A phenylalanine stands beside a proline on a loop of the target, lysozyme, in a site that otherwise mixes nonpolar and charged residues on helices. A 93-residue minibinder meets this site with its first and third helices.

Target sequence: MKNLKDWIKKQEAFKSHPYLDTVGKLTIGWGRNIEDNGISKDEADYLFDNDFARCQRELAPFPWYVNSPQNVQDALMNMCFNLGIGRLLGFRKMIMALTAKDYTKAAIEALDSKWAEQVGQRAKDVALMMRQG

Starting binder: SEEIKEEKKENIELIKNIKDAYAKKYKDNKNKRIRKAYNVVDEFLDGLLEEFEEEEDDEEIEELVDDYNDKLSKILTWFSKEVEEAEEEEEEN

Folding the sequences together gives this model.
Amino acid sequence: MKNLKDWIKKQEAFKSHPYLDTVGKLTIGWGRNIEDNGISKDEADYLFDNDFARCQRELAPFPWYVNSPQNVQDALMNMCFNLGIGRLLGFRKMIMALTAKDYTKAAIEALDSKWAEQVGQRAKDVALMMRQG
Amino acid sequence: SEEIKEEKKENIELIKNIKDAYAKKYKDNKNKRIRKAYNVVDEFLDGLLEEFEEEEDDEEIEELVDDYNDKLSKILTWFSKEVEEAEEEEEEN
Repeated sequence: MKNLKDWIKKQEAFKSHPYLDTVGKLTIGWGRNIEDNGISKDEADYLFDNDFARCQRELAPFPWYVNSPQNVQDALMNMCFNLGIGRLLGFRKMIMALTAKDYTKAAIEALDSKWAEQVGQRAKDVALMMRQG
Repeated sequence: SEEIKEEKKENIELIKNIKDAYAKKYKDNKNKRIRKAYNVVDEFLDGLLEEFEEEEDDEEIEELVDDYNDKLSKILTWFSKEVEEAEEEEEEN
């Protein structure tokens, strides 16, 4: 046994997806009872930073993202974080407007969607952000 | 109909733009794992283009439009994870 941490991790076995422990508590990772203990703000920040970086990587291939003003990039990051890249890429008319650098039209097209109906005010805030560019 | 034909053209253009964007960023990436993952994405996109370009029936075109976004989302999410894992391997070495 090289050290205590390695020994405990081996005993707990890593689970990347939630499971129920022997008393029915929702658990993940190396035995973290998240039902009773949750996660700390520091742990949440680490997960958020990873998710944020993933969105940046997913958008990085696209000239209509990379070449847009910062406010438009922020709006697109907000959408990507919520929707995922695949659903975001389905905003065909928005992307055509972004490519043409018509950010007023892009905002209109972002609002003309099932996503906007589902998230309500969030979509209006995102659309406003696009238009400030 | 003319609406369906226009929708087909718009989706073909979008898929081509995605293909070009990924090629510019990943085709010649120094990491072999990333290049292999890119080839999987590129072949998938070529398959989608072939399906759209060959389909002339309005109902089948509408079905393709309705269905392909889910498949695209899954493969691009998979690709993003492959890039992350490949970069983690580089940091460990």

All structures and effects described here are computed, and no binding measurement contributes. Each design applies swaps to the parent sequence, the best binder so far. Initially, binder Ile18 rests on target Leu89, binder Ala21 and Tyr22 meet target Phe62, and binder Glu10 pairs with target Arg92. Below, residues belong to the binder unless identified as the target's.

Where Ile18→Leu + Tyr26→Phe + Leu76→Val + Ser80→Ala is made, predicted affinity slips. The binder shifts, and residue 18 leaves target Leu89 for target Pro61 and Phe62. Val76 settles against target Glu58 and Phe62, while Ala80, lacking a hydroxyl, gives up serine's hydrogen bond to target Glu58. No swap can be blamed individually.

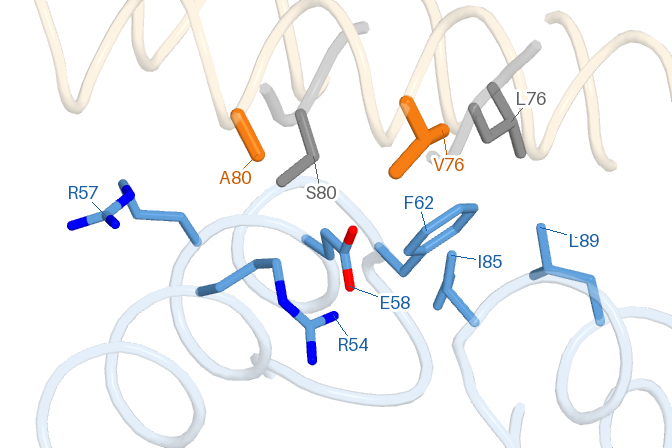
Ser80→Ala and Leu76→Val near target Arg57, Glu58, Phe62 and Leu89, with old side chains gray, new ones orange and target residues blue. In every panel, a dashed line is a polar contact in that particular model; some don't hold up in repeat predictions, and the text doesn't count them.

The binder is changed by Asn11→His + Lys25→Gly. What follows for binding is severe predicted impairment. No reliable pose emerges. In the parent, Asn11 grazes target Arg92 and Lys25 lies on target Ala60 and Pro61. Glycine removes that side chain and may loosen the helix, though histidine could also be responsible.

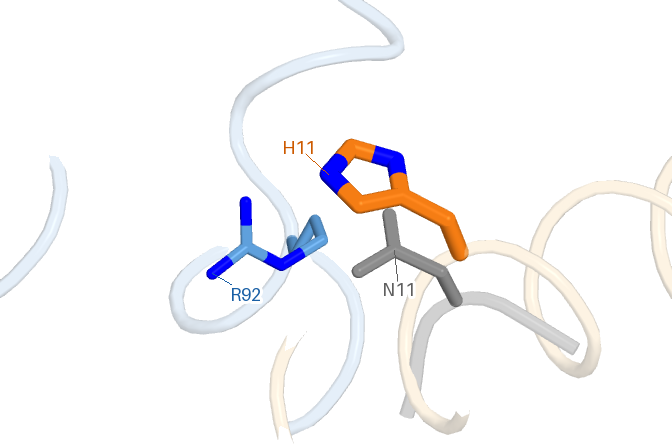
Asn11→His beside target Arg92.

For Leu76→Lys + Ser80→Glu + Glu84→Val + Glu87→Asn, the model expects binding to fall sharply. The complex cannot be placed with confidence. Plausibly, lysine is unsuited to the nonpolar target Ile85 and Leu89, and Glu80 repels target Glu58, to which serine was hydrogen-bonded.

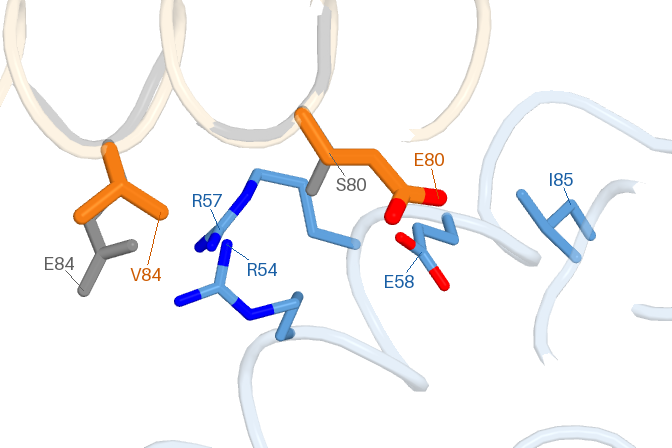
Ser80→Glu and Glu84→Val, overlaid on the parent's pose, near target Arg54, Arg57, Glu58 and Ile85.

With Glu84→Gly, predicted affinity climbs. Both old and new residues only skim target Arg57, so the contacts do not explain the gain. This design becomes the parent.

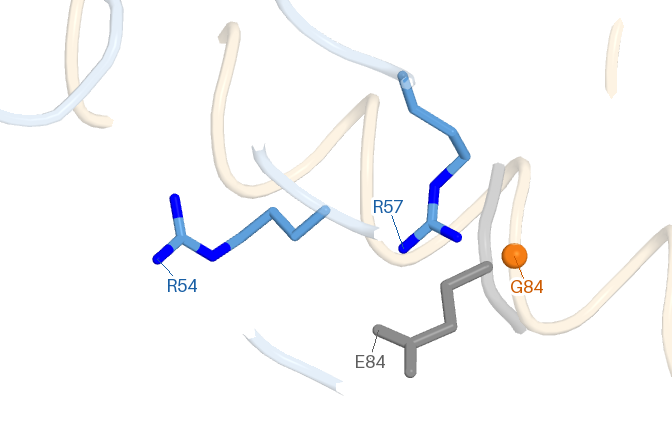
Glu84→Gly near target Arg54 and Arg57.

The binder is changed by Asn17→Leu, and impaired binding is predicted. Neither side chain holds a steady contact with the target. Elsewhere, Glu10 replaces Asn11 against target Arg92 and Ser80 gains a hydrogen bond to the backbone of target Arg54, leaving no clear cause.

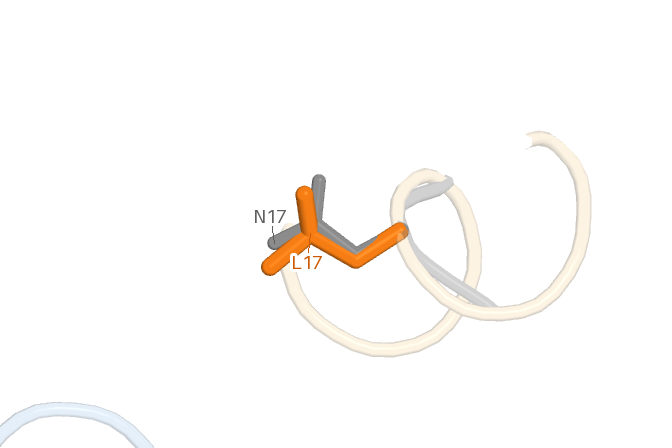
Asn17→Leu, with no target residue close enough to draw.

For Tyr22→Phe + Asn69→Glu, the model expects binding to fall steeply. It finds no dependable pose. Tyr22 had packed against target Pro61 and Phe62, and phenylalanine keeps the ring but drops the hydroxyl. Glu69 adds charge where asparagine brushed target Gly86 and Gly90. Either could matter.

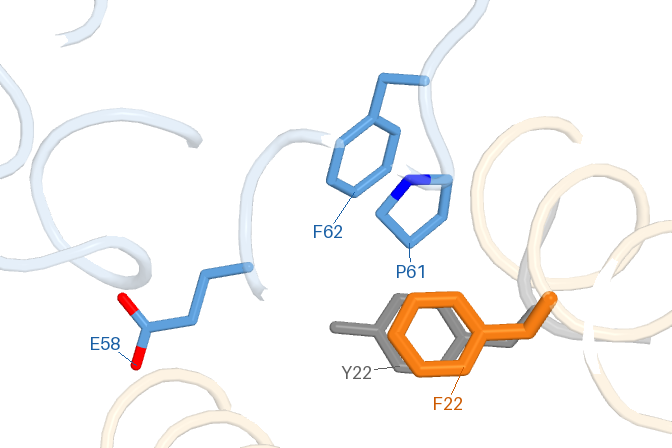
Tyr22→Phe near target Glu58, Pro61 and Phe62.

Where Glu10→Leu + Asn11→Asp + Tyr68→Leu + Glu87→Tyr is made, computed affinity slips. Asp11 forms a salt bridge with target Arg92, but Leu10 and Leu68 reach that arginine only marginally. Residue 87 loses its faint contact with target Arg57, and Ser73 leaves target Gly86. A new ion pair evidently does not ensure a net gain.

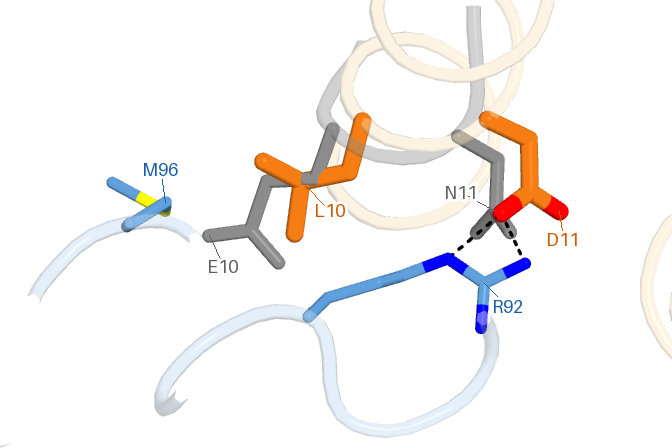
Glu10→Leu and Asn11→Asp near target Arg92 and Met96.

The binder is changed by Asn11→Ser + Glu13→Ile + Leu76→Val + Lys81→Asp. The predicted result is enhanced binding. Where leucine packed on target Ile85, the shorter Val76 also meets target Gly86 and Leu89. Asp81 bridges to target Arg54, which a like-charged lysine could not do. Ser11 eases off target Arg92 as Glu10 packs against it, and Ile13 makes no lasting contact. Positions 76 and 81 offer plausible explanations, though neither is tested alone. All four swaps are carried forward.

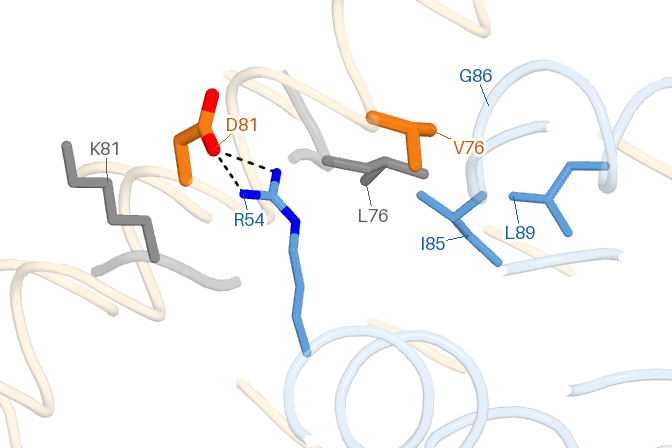
Leu76→Val and Lys81→Asp near target Arg54, Ile85, Gly86 and Leu89.

For Ile18→Leu + Asn69→Glu, the model expects binding to fall markedly. Residue 18 trades target Leu89 for target Phe62, while Glu69 moves closer to target Gly90. Val76 also loses target Leu89, and Ser80 loses its hydrogen bond to target Glu58.

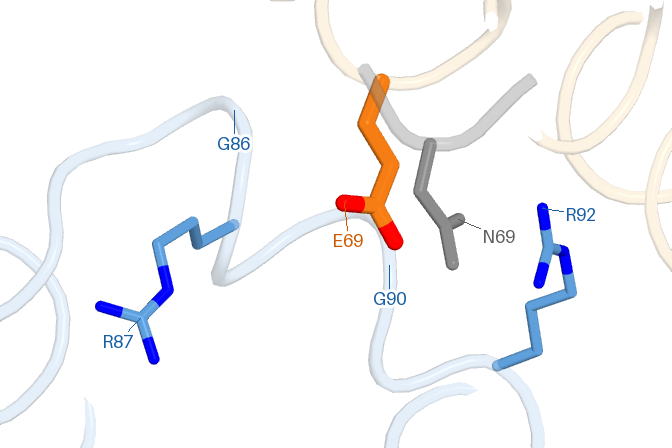
Asn69→Glu near target Gly86, Arg87, Gly90 and Arg92.

Where Ile18→Leu is made alone, predicted affinity drops sharply. Residues 18 and 76 again release target Leu89, while Ala21 and Tyr26 lose their packing on the target's loop. Leucine branches farther from the backbone than isoleucine, and that shape apparently disturbs the surrounding fit. This swap could account for the preceding loss without Glu69.

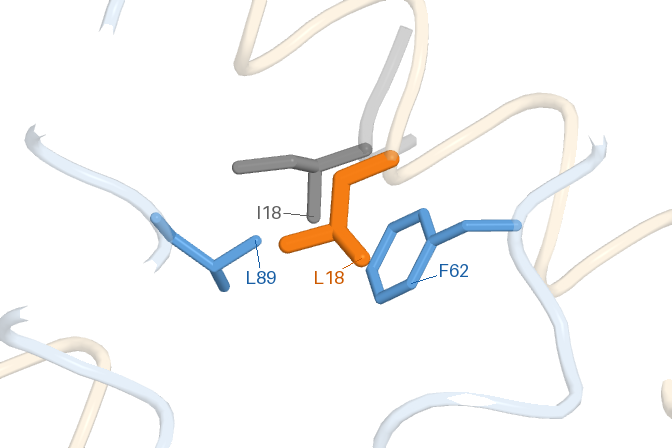
Ile18→Leu with target Phe62 and Leu89.

The binder is changed by Glu7→Lys + Glu10→Phe + Leu14→Met + Glu87→Ile, with heavy impairment predicted. Phe10 packs on target Arg92, Ile95 and Met96 but forfeits glutamate's salt bridges to target Arg92 and Lys93. Lys7 brings like charge near target Arg92, and Ile87 gives up a bridge to target Arg57. The pose shifts, with Met14 reaching target Phe62 and Ile18 leaving target Leu89. Lost charge complementarity is a likely contributor.

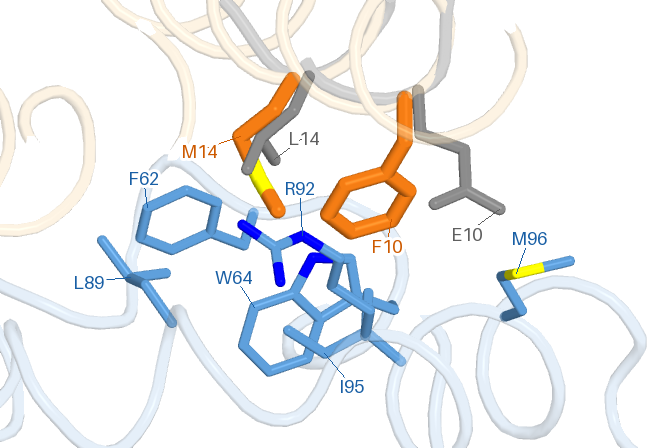
Glu10→Phe and Leu14→Met near target Phe62, Arg92, Ile95 and Met96, with the parent overlaid on the new pose.

For Val76→Phe + Ser80→Gly + Asp81→Lys, the model expects binding to fall. The bulky Phe76 retains target Leu89 but loses target Ile85 and Gly86. Gly80 lacks serine's hydrogen bonds to target Arg54 and Glu58, and Lys81 abandons the bridge to target Arg54. Each change thins the third helix's contacts.

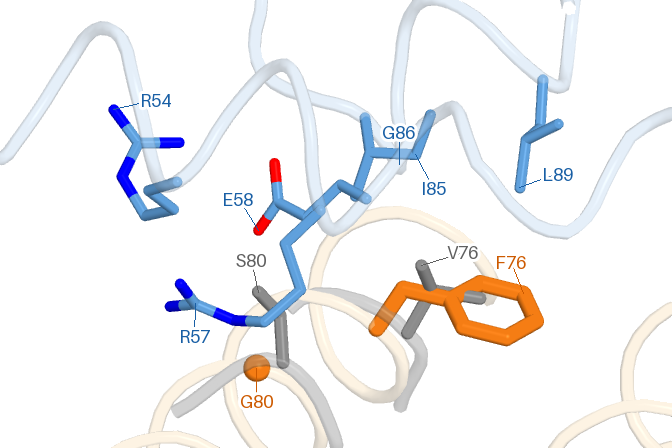
Val76→Phe and Ser80→Gly near target Arg54, Glu58, Ile85 and Leu89.

Where Ser11→Pro + Tyr22→Phe + Leu72→Phe + Glu87→Phe is made, predicted affinity plunges. No credible pose remains. Proline may distort the first helix, Phe72 adds bulk near target Leu89, and Phe87 cannot form a salt bridge with target Arg57. Both designs containing Phe22 lose their pose, but neither isolates it.

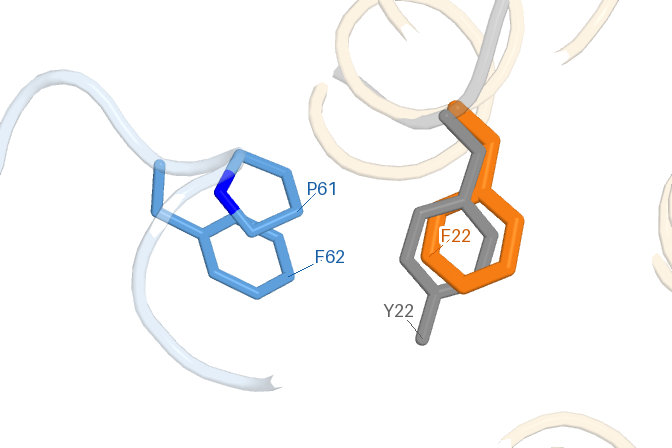
Tyr22→Phe, overlaid on the parent's pose, beside target Pro61 and Phe62.

The binder is changed by Leu14→Val + Asn17→Leu + Asp28→Lys. What follows is a predicted enhancement. Val14 keeps leucine's packing on target Arg92 and Ile95, Leu17 grazes target Ile95 and Thr99, and Lys28 stays clear. Ile13 gains target Met96, Ile18 adds target Phe62, and Tyr68 hydrogen-bonds to the backbone of target Leu89, although Ser80 and Glu87 lose polar links to target Glu58 and Arg57, respectively. Since Leu17 alone was unfavorable earlier, the smaller valine may be letting the helix settle. This design becomes the parent.

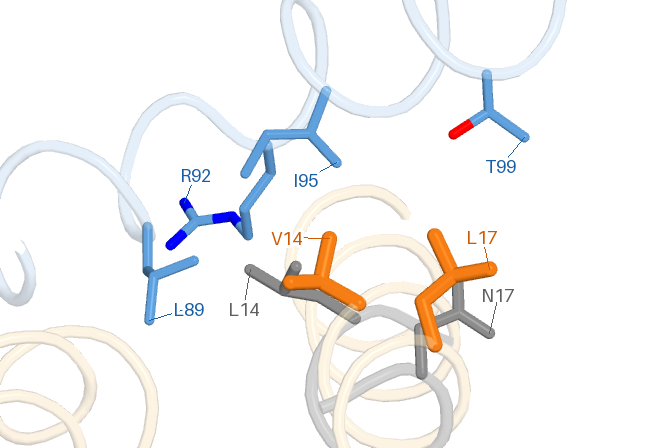
Leu14→Val and Asn17→Leu near target Leu89, Arg92, Ile95 and Thr99.

For Lys25→Glu, the model expects binding to hold. Glutamate loses lysine's packing on target Pro61, which suggests that this contact contributes little. The parent keeps Lys25.

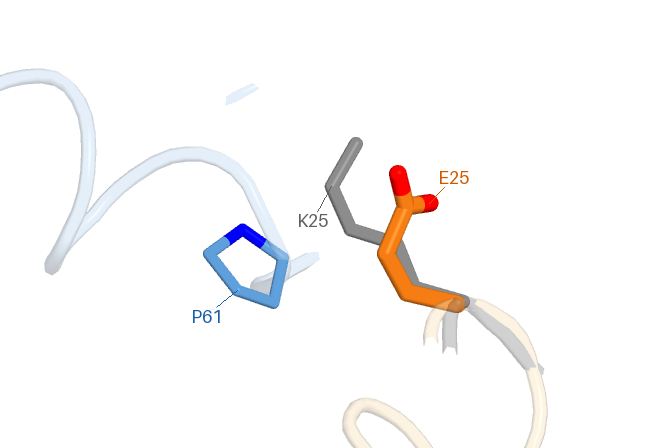
Lys25→Glu near target Pro61.

Where Asn69→Glu + Ser80→Ala is made, predicted affinity climbs. Glu69 packs on target Gly86, Arg87 and Gly90, which asparagine only brushed, and its charge should suit the arginine. Ala80 gives up a side-chain hydrogen bond to target Arg57 but keeps the backbone one, packing on that residue and target Glu58. Both swaps appeared in weaker designs, so their value may depend on context. The pair is carried forward.

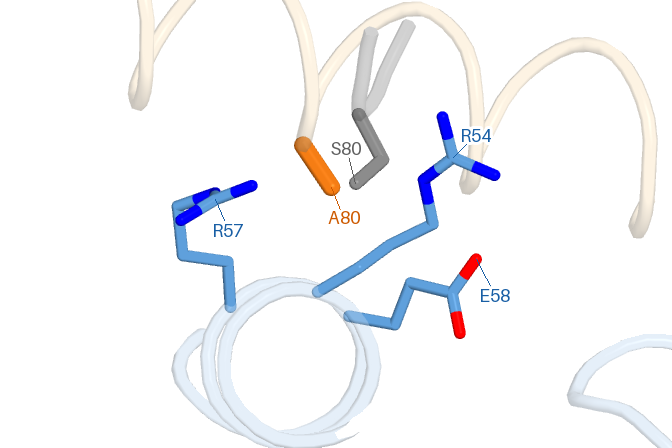
Ser80→Ala near target Arg54, Arg57 and Glu58.

The binder is changed by Ile18→Ala + Arg33→Tyr + Ser73→Gly + Val76→Leu, with no net effect predicted. Ala18 keeps target Phe62 but loses target Leu89, which Val14 picks up. Leu76 retains target Ile85 but not target Glu58, while residues 33 and 73 contribute little contact before or after. New salt bridges from Glu7 and Glu10 to target Arg92 may offset the losses. The parent stands.

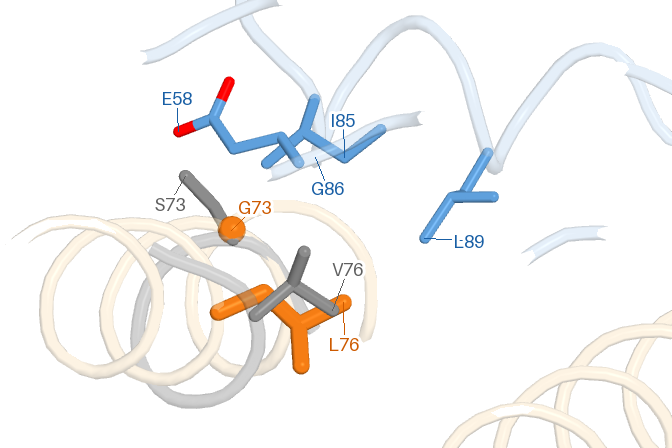
Val76→Leu and Ser73→Gly near target Glu58, Ile85, Gly86 and Leu89.

The best design overall is the one that added Asn69→Glu + Ser80→Ala. It also carries Ser11, Ile13, Val14, Leu17, Lys28, Val76, Asp81 and Gly84. Its interface is modelled with confidence, and its predicted binding far exceeds that of the start.

Final binder: SEEIKEEKKESIIVIKLIKDAYAKKYKKNKNKRIRKAYNVVDEFLDGLLEEFEEEEDDEEIEELVDDYEDKLSKIVTWFADEVGEAEEEEEEN

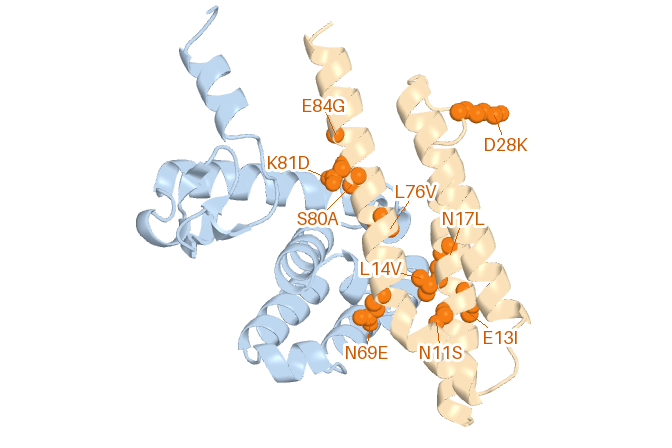
The final complex, with the target pale blue, the binder pale orange and side chains that differ from the start as orange spheres.

The predictions favor compact nonpolar side chains against the target's Phe62, Ile85, Leu89 and Ile95, supplied by Val14, Ile18 and Val76. Position 18 has the clearest evidence: isoleucine is preferred to leucine, while alanine is tolerated in a design where Val14 covers target Leu89. Ala21 and Tyr22 pack on the target's loop, and Tyr68 and Leu72 on target Leu89. A small alanine at 80 fits against target Arg57 and Glu58.

Around this core, the predictions favor acids facing the target's basic residues: Glu10 at target Arg92 and Lys93, Glu69 at target Arg87, and Asp81 at target Arg54. Glycine is preferred to glutamate at 84 for no evident reason, and position 25 accepts either charge. Beyond Leu18, the choices to avoid are inferred only from combined swaps: positive charge at 7, 76 or 81, phenylalanine at 10, 22 or 76, glutamate at 80, and proline at 11 or glycine at 25 in the first helix.